# Fitting a nanobody to an archaeal thioredoxin domain

A tryptophan sits in a loop just ahead of the Cys-Pro-Phe-Cys motif of our target, a thioredoxin domain-containing protein from Archaea. The binder is a nanobody designed against the surface around it.

Target sequence: MEEARDPDAFRRIVLESPEPAVVMFWATWCPFCRRFKSEFERLRDELRARFVSVFLDDESNPLWEDYAVDVVPTIALFRDGEIIERENGVLGYGIDRAMARAFADRAVRRLSGGIGSQPR

Starting nanobody: QLQLVESGGGLVQPGGSLRLSCAASGFTFSDYAMAWVRQPHGKGLEYIAQIGPKGLRKYYSDSVKGRFTISRDNAKNTLYLQMNSLKPEDTAMYYCAKSDYRGNYGLDYKGQGTQVTVSS

Folding the sequences together gives this model.
Amino acid sequence: MEEARDPDAFRRIVLESPEPAVVMFWATWCPFCRRFKSEFERLRDELRARFVSVFLDDESNPLWEDYAVDVVPTIALFRDGEIIERENGVLGYGIDRAMARAFADRAVRRLSGGIGSQPR
Amino acid sequence: QLQLVESGGGLVQPGGSLRLSCAASGFTFSDYAMAWVRQPHGKGLEYIAQIGPKGLRKYYSDSVKGRFTISRDNAKNTLYLQMNSLKPEDTAMYYCAKSDYRGNYGLDYKGQGTQVTVSS
């Protein structure tokens, strides 16, 4: 699992990635992020993409606002520097298994269609 | 010994205001996200507000957004909830909760609570 601990690392690992990346925006002080970590790793078994843990422990990190992260954990599929699928955490619940399943289903469809359907 | 002591509850008319306080001890307060949860009589817990360790990231449930403000004073190890425009639906026991992402559901400890009753 790759880690991005600051905006420069995020740019190099996620935004400049030649491959799609599934990103978890989280903070070590986040109460629901620990419960979700095992589900995030389970998604890795289901999706052929880079998996990146983006640390937002610094509350002043610009990534909070740049990607409108209101609640952590939040997961997103990045391709070509852009979010193409997203699942936001819910206050008091985080991301549960059903939400993670829904994200995975959407991500599989986007990765299959996008990769095989792109013009030269 | 970890302790959370809520205070500031009481009886108030609809449209009124209250300010809840939570005195924290027995842990490094500034390292943790903190939350307010409430329990109406005979109902489950409702997660209503959360604040990051440095007080820069604040989150609210839709039921209280725009009316309640969470804040913290890390020098005094105190968490606050300013409640404005109170409604009968806000009647509940209010709990201060320490979030510990290493524990169960991020709510590994809560205080004894303070009762808020909104009635004419």

No experiment stands behind the structures or binding outcomes described here; all are computed predictions. Residues are numbered sequentially along each chain, not by an antibody scheme.

In the starting model, the binder's Ala33, Pro53 and Tyr101 surround that tryptophan, target Trp29, while binder Ser99 rests on target Pro31. Binder Lys54, Leu56 and Arg57 make backbone hydrogen bonds to target Glu59, and binder Tyr47, Gln50 and Tyr59 gather around target Leu91. Each trial mutates the best design so far, called the parent, and is judged against it.

## Trial 1: Positions 53 and 99

With valine in place of Pro53 and isoleucine in place of Ser99, the modelled complex seems far more loosely bound. In the parent, these positions lie against target Trp29 and Pro31, respectively, but the variant cannot be placed reliably. Branched side chains may crowd those rings, and losing proline may loosen the binder's loop, though neither mutation can be blamed alone.

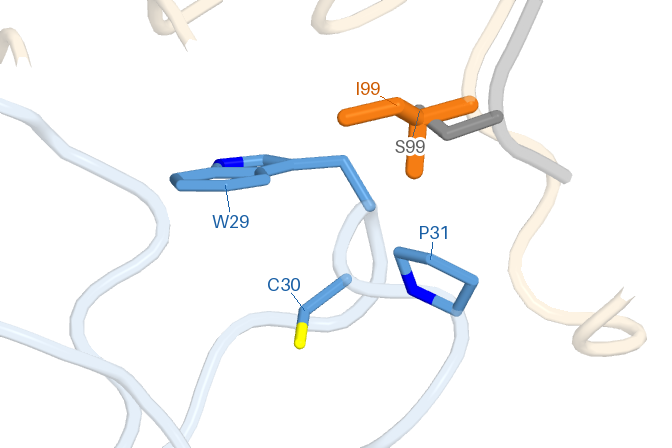
Isoleucine (new, orange) in place of Ser99 (old, gray), beside target Trp29, Cys30 and Pro31 (blue). Each close-up shows one of several predicted models, with close polar atoms joined by dashes; the discussion ignores those that don't recur across predictions.

## Trial 2: Positions 33 and 105

In terms of predicted binding, valine in place of Ala33 and arginine in place of Tyr105 make the binder inferior to the parent. Ala33 sits against target Trp29, and Tyr105 grazes target Pro31 and Phe32. The variant's own contacts are uncertain. Repulsion from nearby target Arg35 is one possible cause, and an awkward fit for valine is another.

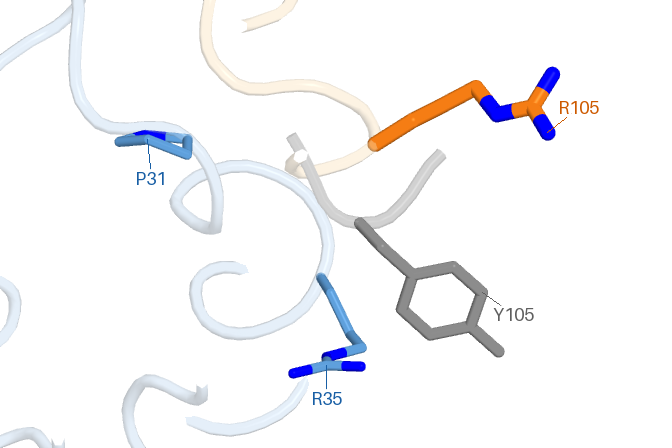
Arginine in place of Tyr105, with target Pro31 and Arg35.

## Trial 3: Position 56

The variant with lysine in place of Leu56 is predicted to bind less tightly than the parent. Lysine keeps the packing and backbone hydrogen bond with target Glu59 and adds a hydrogen bond to target Ser60. Binder Tyr101 also gains a backbone hydrogen bond to target Arg34. These contacts do not explain the decline, a reminder that extra hydrogen bonds need not improve a design.

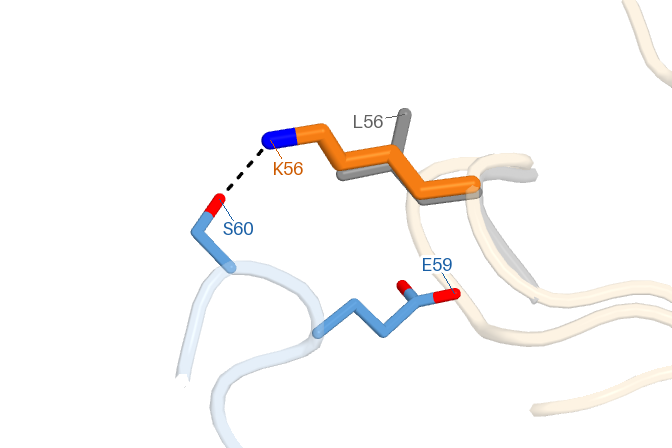
Lysine in place of Leu56, with target Glu59 and Ser60.

## Trial 4: Position 106

With arginine in place of Gly106, predicted binding goes down. The glycine only brushes target Pro31, and the variant finds no dependable placement. A long, charged side chain may lack room here, or the binder's loop may need glycine's flexibility.

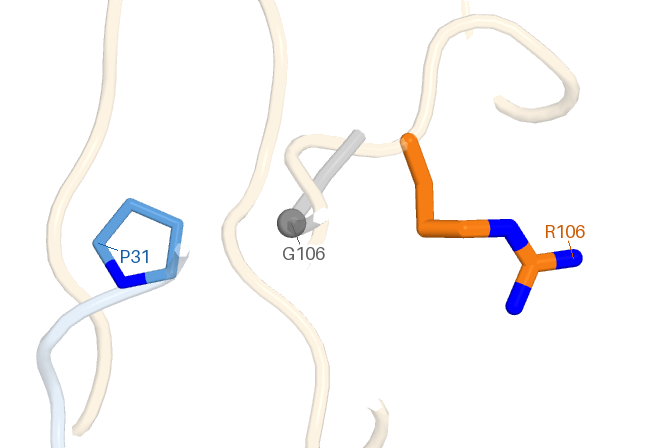
Arginine in place of Gly106 near target Pro31, with the variant laid onto the parent's pose.

## Trial 5: Position 57

With glutamine in place of Arg57, the computed complex seems more loosely bound. Arg57 lies against target Glu59 and Trp64 and makes a backbone hydrogen bond to the former. Where glutamine would sit is unclear. Being shorter and neutral, it probably offers less to a surface that is both aromatic and acidic.

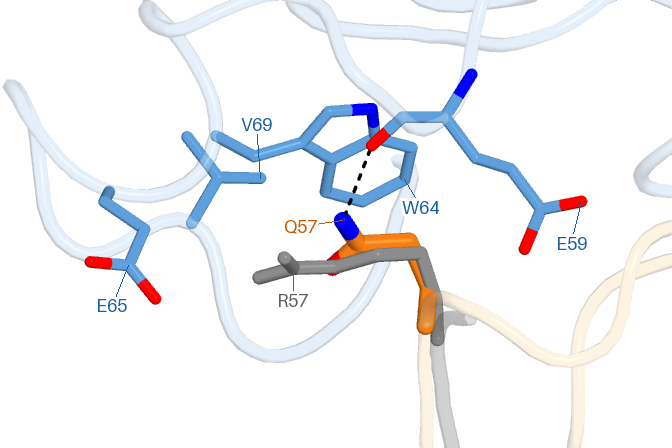
Glutamine in place of Arg57, with target Glu59, Trp64, Glu65 and Val69.

## Trial 6: Positions 52 and 102

Histidine in place of Gly52 and tyrosine in place of Arg102 are expected to make the binder far inferior to the parent. Gly52 lightly touches target Trp29 and Glu59, whereas Arg102 has no lasting contact. The variant yields no trustworthy arrangement. A ring at position 52 may be too bulky, although the second mutation could also contribute.

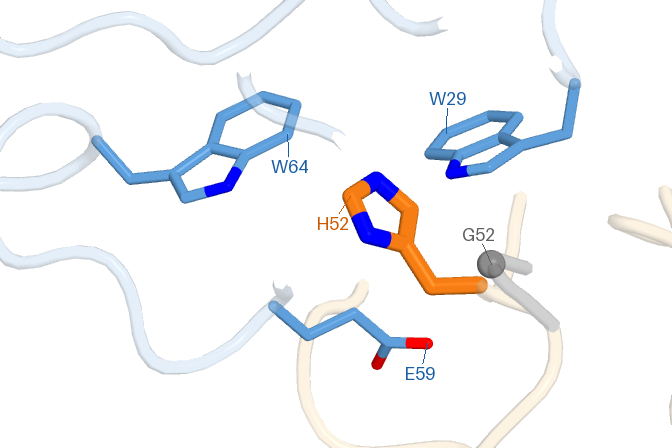
Histidine in place of Gly52, with target Trp29, Glu59 and Trp64.

## Trial 7: Positions 52 and 106

The variant with leucine in place of Gly52 and isoleucine in place of Gly106 is modelled as binding less tightly than the parent. Both glycines skim the target, the first at Trp29 and Glu59 and the second at Pro31. Enlarging them leaves the binding geometry unresolved, which suggests that a light contact does not always mark a cavity to fill.

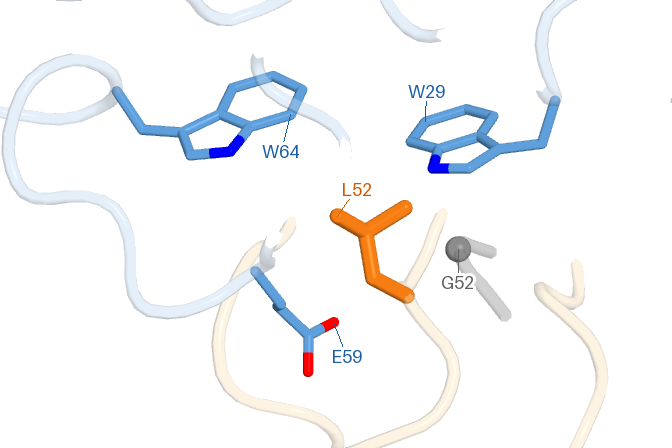
Leucine in place of Gly52, with target Trp29, Glu59 and Trp64.

## Trial 8: Position 56

With aspartate in place of Leu56, predicted binding drops sharply. Leucine rests against target Glu59 while its backbone forms a hydrogen bond there, but no contacts can be assigned reliably to aspartate. Repulsion between carboxylates is plausible. Since lysine also fares worse, though less severely, the position may prefer an uncharged side chain.

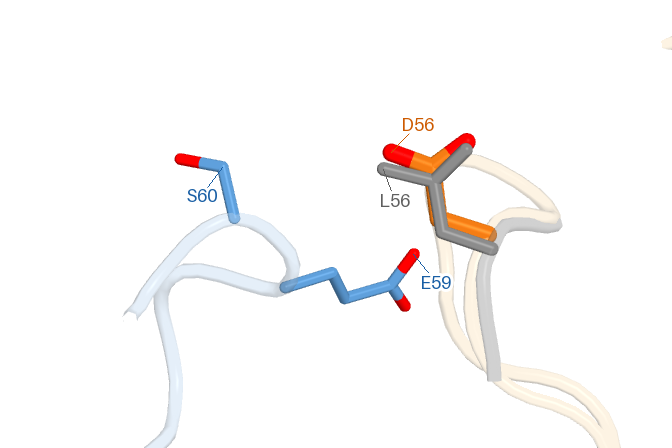
Aspartate in place of Leu56, with target Glu59 and Ser60.

## Trial 9: Positions 54 and 105

With histidine in place of Lys54 and methionine in place of Tyr105, the modelled complex seems much more loosely bound. Lys54 meets target Glu59 through packing and a backbone hydrogen bond, while Tyr105 is at the fringe of target Pro31 and Phe32. The variant's position is uncertain. Losing a positive charge beside the glutamate may matter, but the mutations are not tested separately.

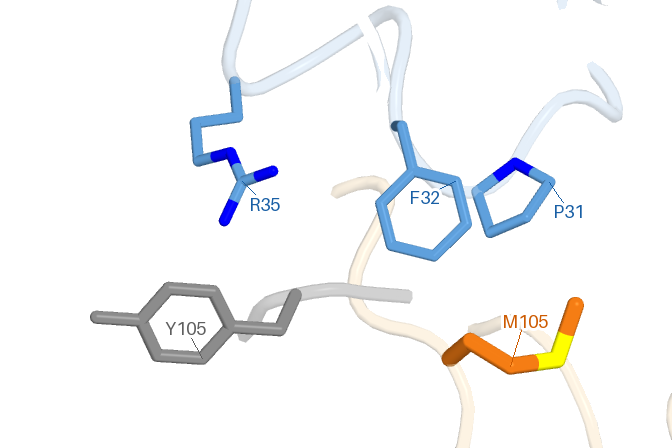
Methionine in place of Tyr105 near target Pro31, Phe32 and Arg35, with the variant laid onto the parent's pose.

## Trial 10: Position 53

In terms of predicted binding, tyrosine in place of Pro53 makes the binder far inferior to the parent. Proline's contact with target Trp29 gives way to a poorly defined complex. Its compact ring suits an aromatic face and restrains the backbone, and tyrosine probably cannot do both jobs in the same space.

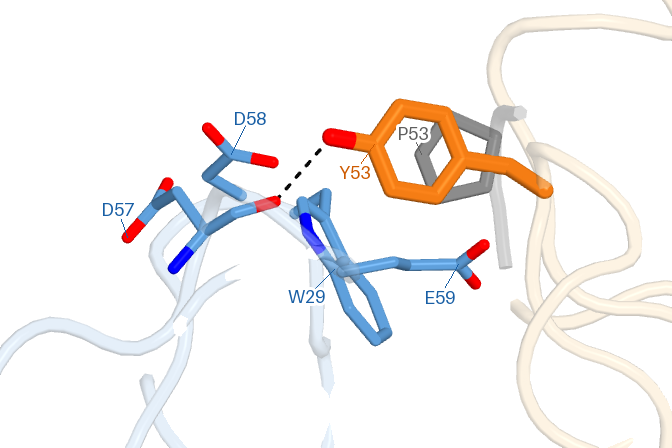
Tyrosine in place of Pro53, with target Trp29, Asp57, Asp58 and Glu59.

## Trial 11: Position 59

The variant with glutamine in place of Tyr59 is predicted to bind far more tightly than the parent. Tyrosine lies across target Asp70, Val71 and Leu91. Glutamine keeps the Val71 contact and forms a hydrogen bond to the backbone of Asp70. A slim, flexible amide may suit this loop's exposed backbone better than a broad ring does. This variant becomes the parent.

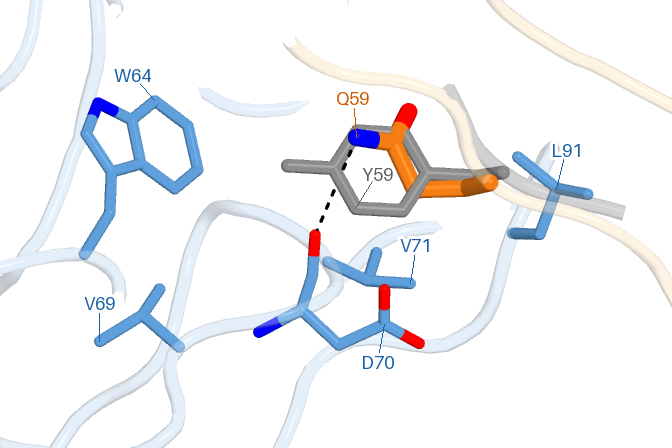
Glutamine in place of Tyr59, with target Asp70, Val71 and Leu91.

## Trial 12: Positions 56 and 59

With isoleucine in place of Leu56 and tyrosine in place of Gln59, predicted binding falls steeply. Isoleucine retains leucine's contacts with target Glu59. Tyrosine covers target Asp70, Val71 and Leu91, this time with a hydrogen bond to the Asp70 backbone, and binder Tyr105 gains one to target Arg35.

The contacts do not account for the loss. Undoing the previous mutation is the likely cause, though isoleucine may contribute, so glutamine's advantage probably involves more than its hydrogen bond. The parent keeps Gln59.

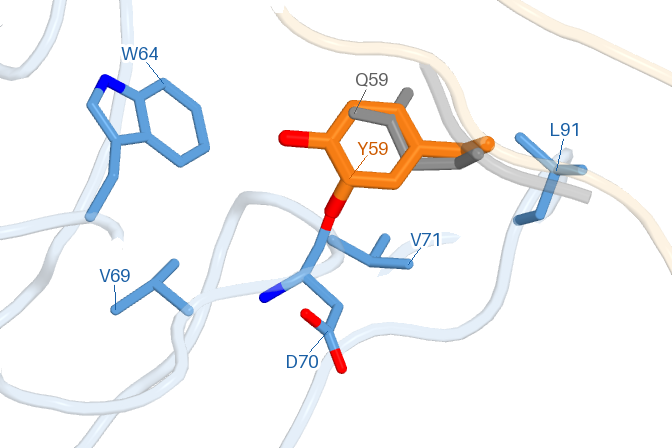
Tyrosine in place of Gln59, with target Asp70, Val71 and Leu91.

## Trial 13: Position 105

With tryptophan in place of Tyr105, the computed complex seems about as tightly bound as before. In the current parent, tyrosine leans on target Arg35, whereas tryptophan leans on target Phe32. One contact appears to be traded for another of similar worth, and the parent is unchanged.

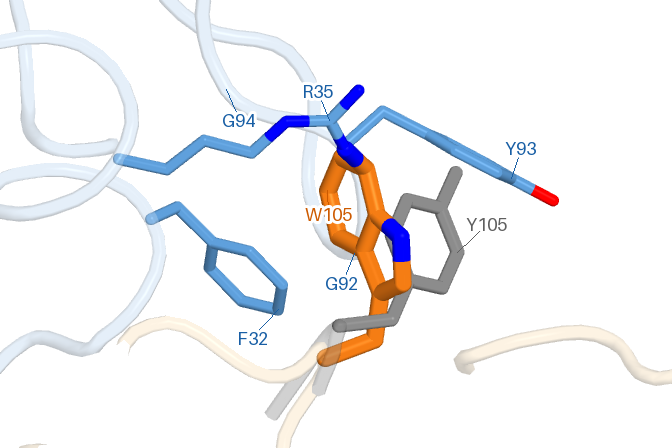
Tryptophan in place of Tyr105, with target Phe32, Arg35 and Tyr93.

## Trial 14: Positions 33 and 105

Leucine in place of Ala33 and phenylalanine in place of Tyr105 are expected to make the binder superior to the parent. Leucine still contacts target Trp29, and may cover more of its ring than alanine does. Phenylalanine only grazes target Phe32 and Arg35, giving up tyrosine's closer contact with the arginine. Neither mutation can take sole credit, and both are carried forward.

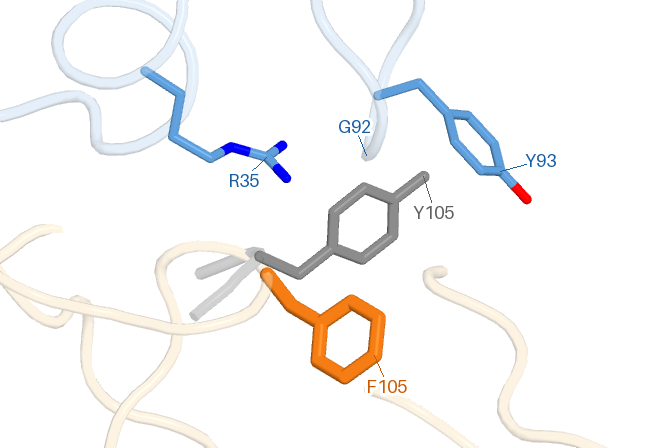
Phenylalanine in place of Tyr105, with target Arg35, Gly92 and Tyr93.

## Trial 15: Position 102

The variant with glutamate in place of Arg102 is predicted to bind more tightly than the parent. The arginine brushes target Arg34, while glutamate makes no persistent contact. Elsewhere, binder Gln59 gains packing against target Leu91. Reversing the charge may relieve repulsion from target Arg34 and Arg35, since charges act without touching. Glu102 joins the parent.

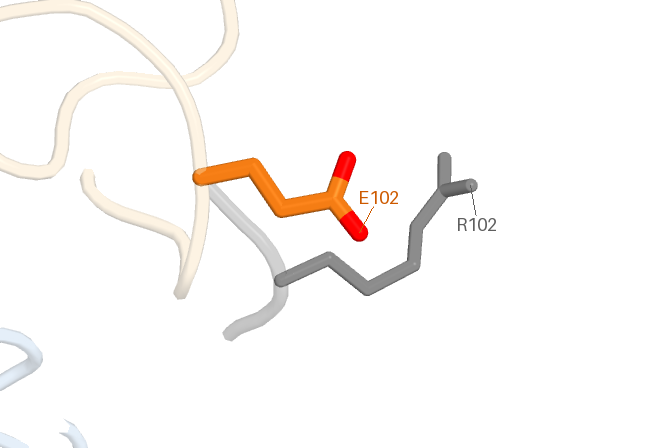
Glutamate in place of Arg102, with the old binder laid onto the new pose and no target residue close enough to draw.

## Trial 16: Positions 31 and 53

With glutamate in place of Asp31 and aspartate in place of Pro53, predicted binding goes down a long way. In the parent, Pro53 sits against target Trp29 and Asp31 just reaches it. The variant has no reliable placement. Aspartate may be a poor partner for the tryptophan and its acidic neighbours, although its effect is not isolated. Neither mutation is kept.

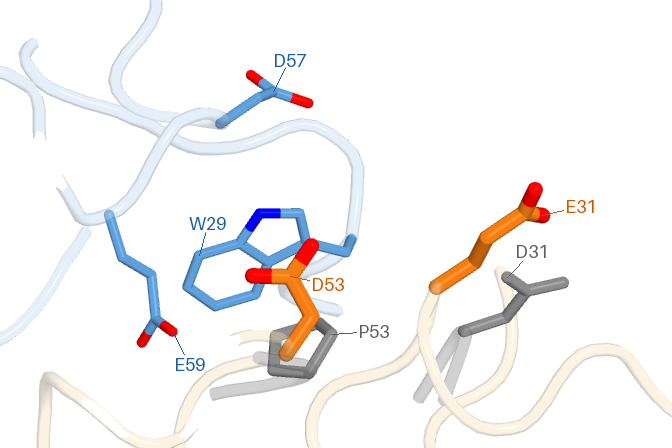
Aspartate in place of Pro53 and glutamate in place of Asp31, with target Trp29, Asp57 and Glu59.

## The resulting design

The best design comes from trial 15 and carries Leu33, Gln59, Glu102 and Phe105. Its interface is modelled with confidence, and its predicted binding is far better than that of the starting nanobody.

Final nanobody: QLQLVESGGGLVQPGGSLRLSCAASGFTFSDYLMAWVRQPHGKGLEYIAQIGPKGLRKQYSDSVKGRFTISRDNAKNTLYLQMNSLKPEDTAMYYCAKSDYEGNFGLDYKGQGTQVTVSS

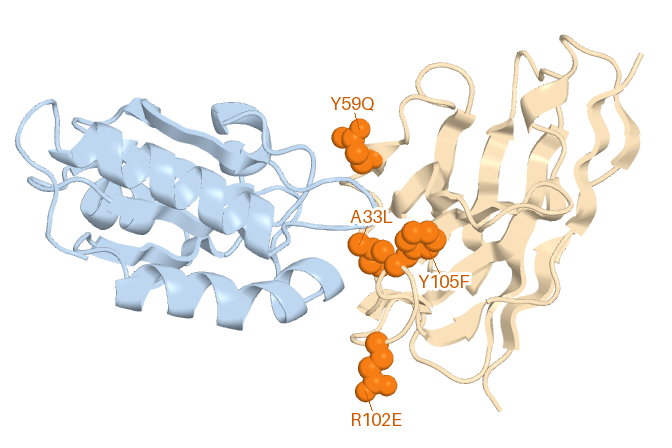
The whole final complex, with the target pale blue, the binder pale orange and the side chains that differ from the start as orange spheres.

## What this target wants from a binder

Around target Trp29, the predictions favor nonpolar packing from binder Pro53 and Leu33, the latter tested only alongside Phe105. Binder Tyr47 covers target Phe32, Leu91 and Gly92, with binder Gln50 also meeting Leu91. At binder position 59, glutamine is strongly favored over tyrosine, and it reaches the backbone of target Asp70.

At the target's acidic patch, the predictions favor keeping binder Lys54, Leu56 and Arg57, whose backbones hold target Glu59. Arg57 also lies against target Trp64 and forms a salt bridge with target Glu65. Along the target's helix, binder Ser99 and Tyr101 meet Pro31, and Tyr101 forms a hydrogen bond to Arg34. Near this basic stretch, glutamate is favored over arginine at binder position 102, while position 105 tolerates different aromatic rings.

The predictions argue against replacing binder Pro53, putting a charge at position 56 or trading Arg57 for glutamine. They also favor leaving binder Gly52 and Gly106 small, although the evidence for Gly52 comes only from paired mutations.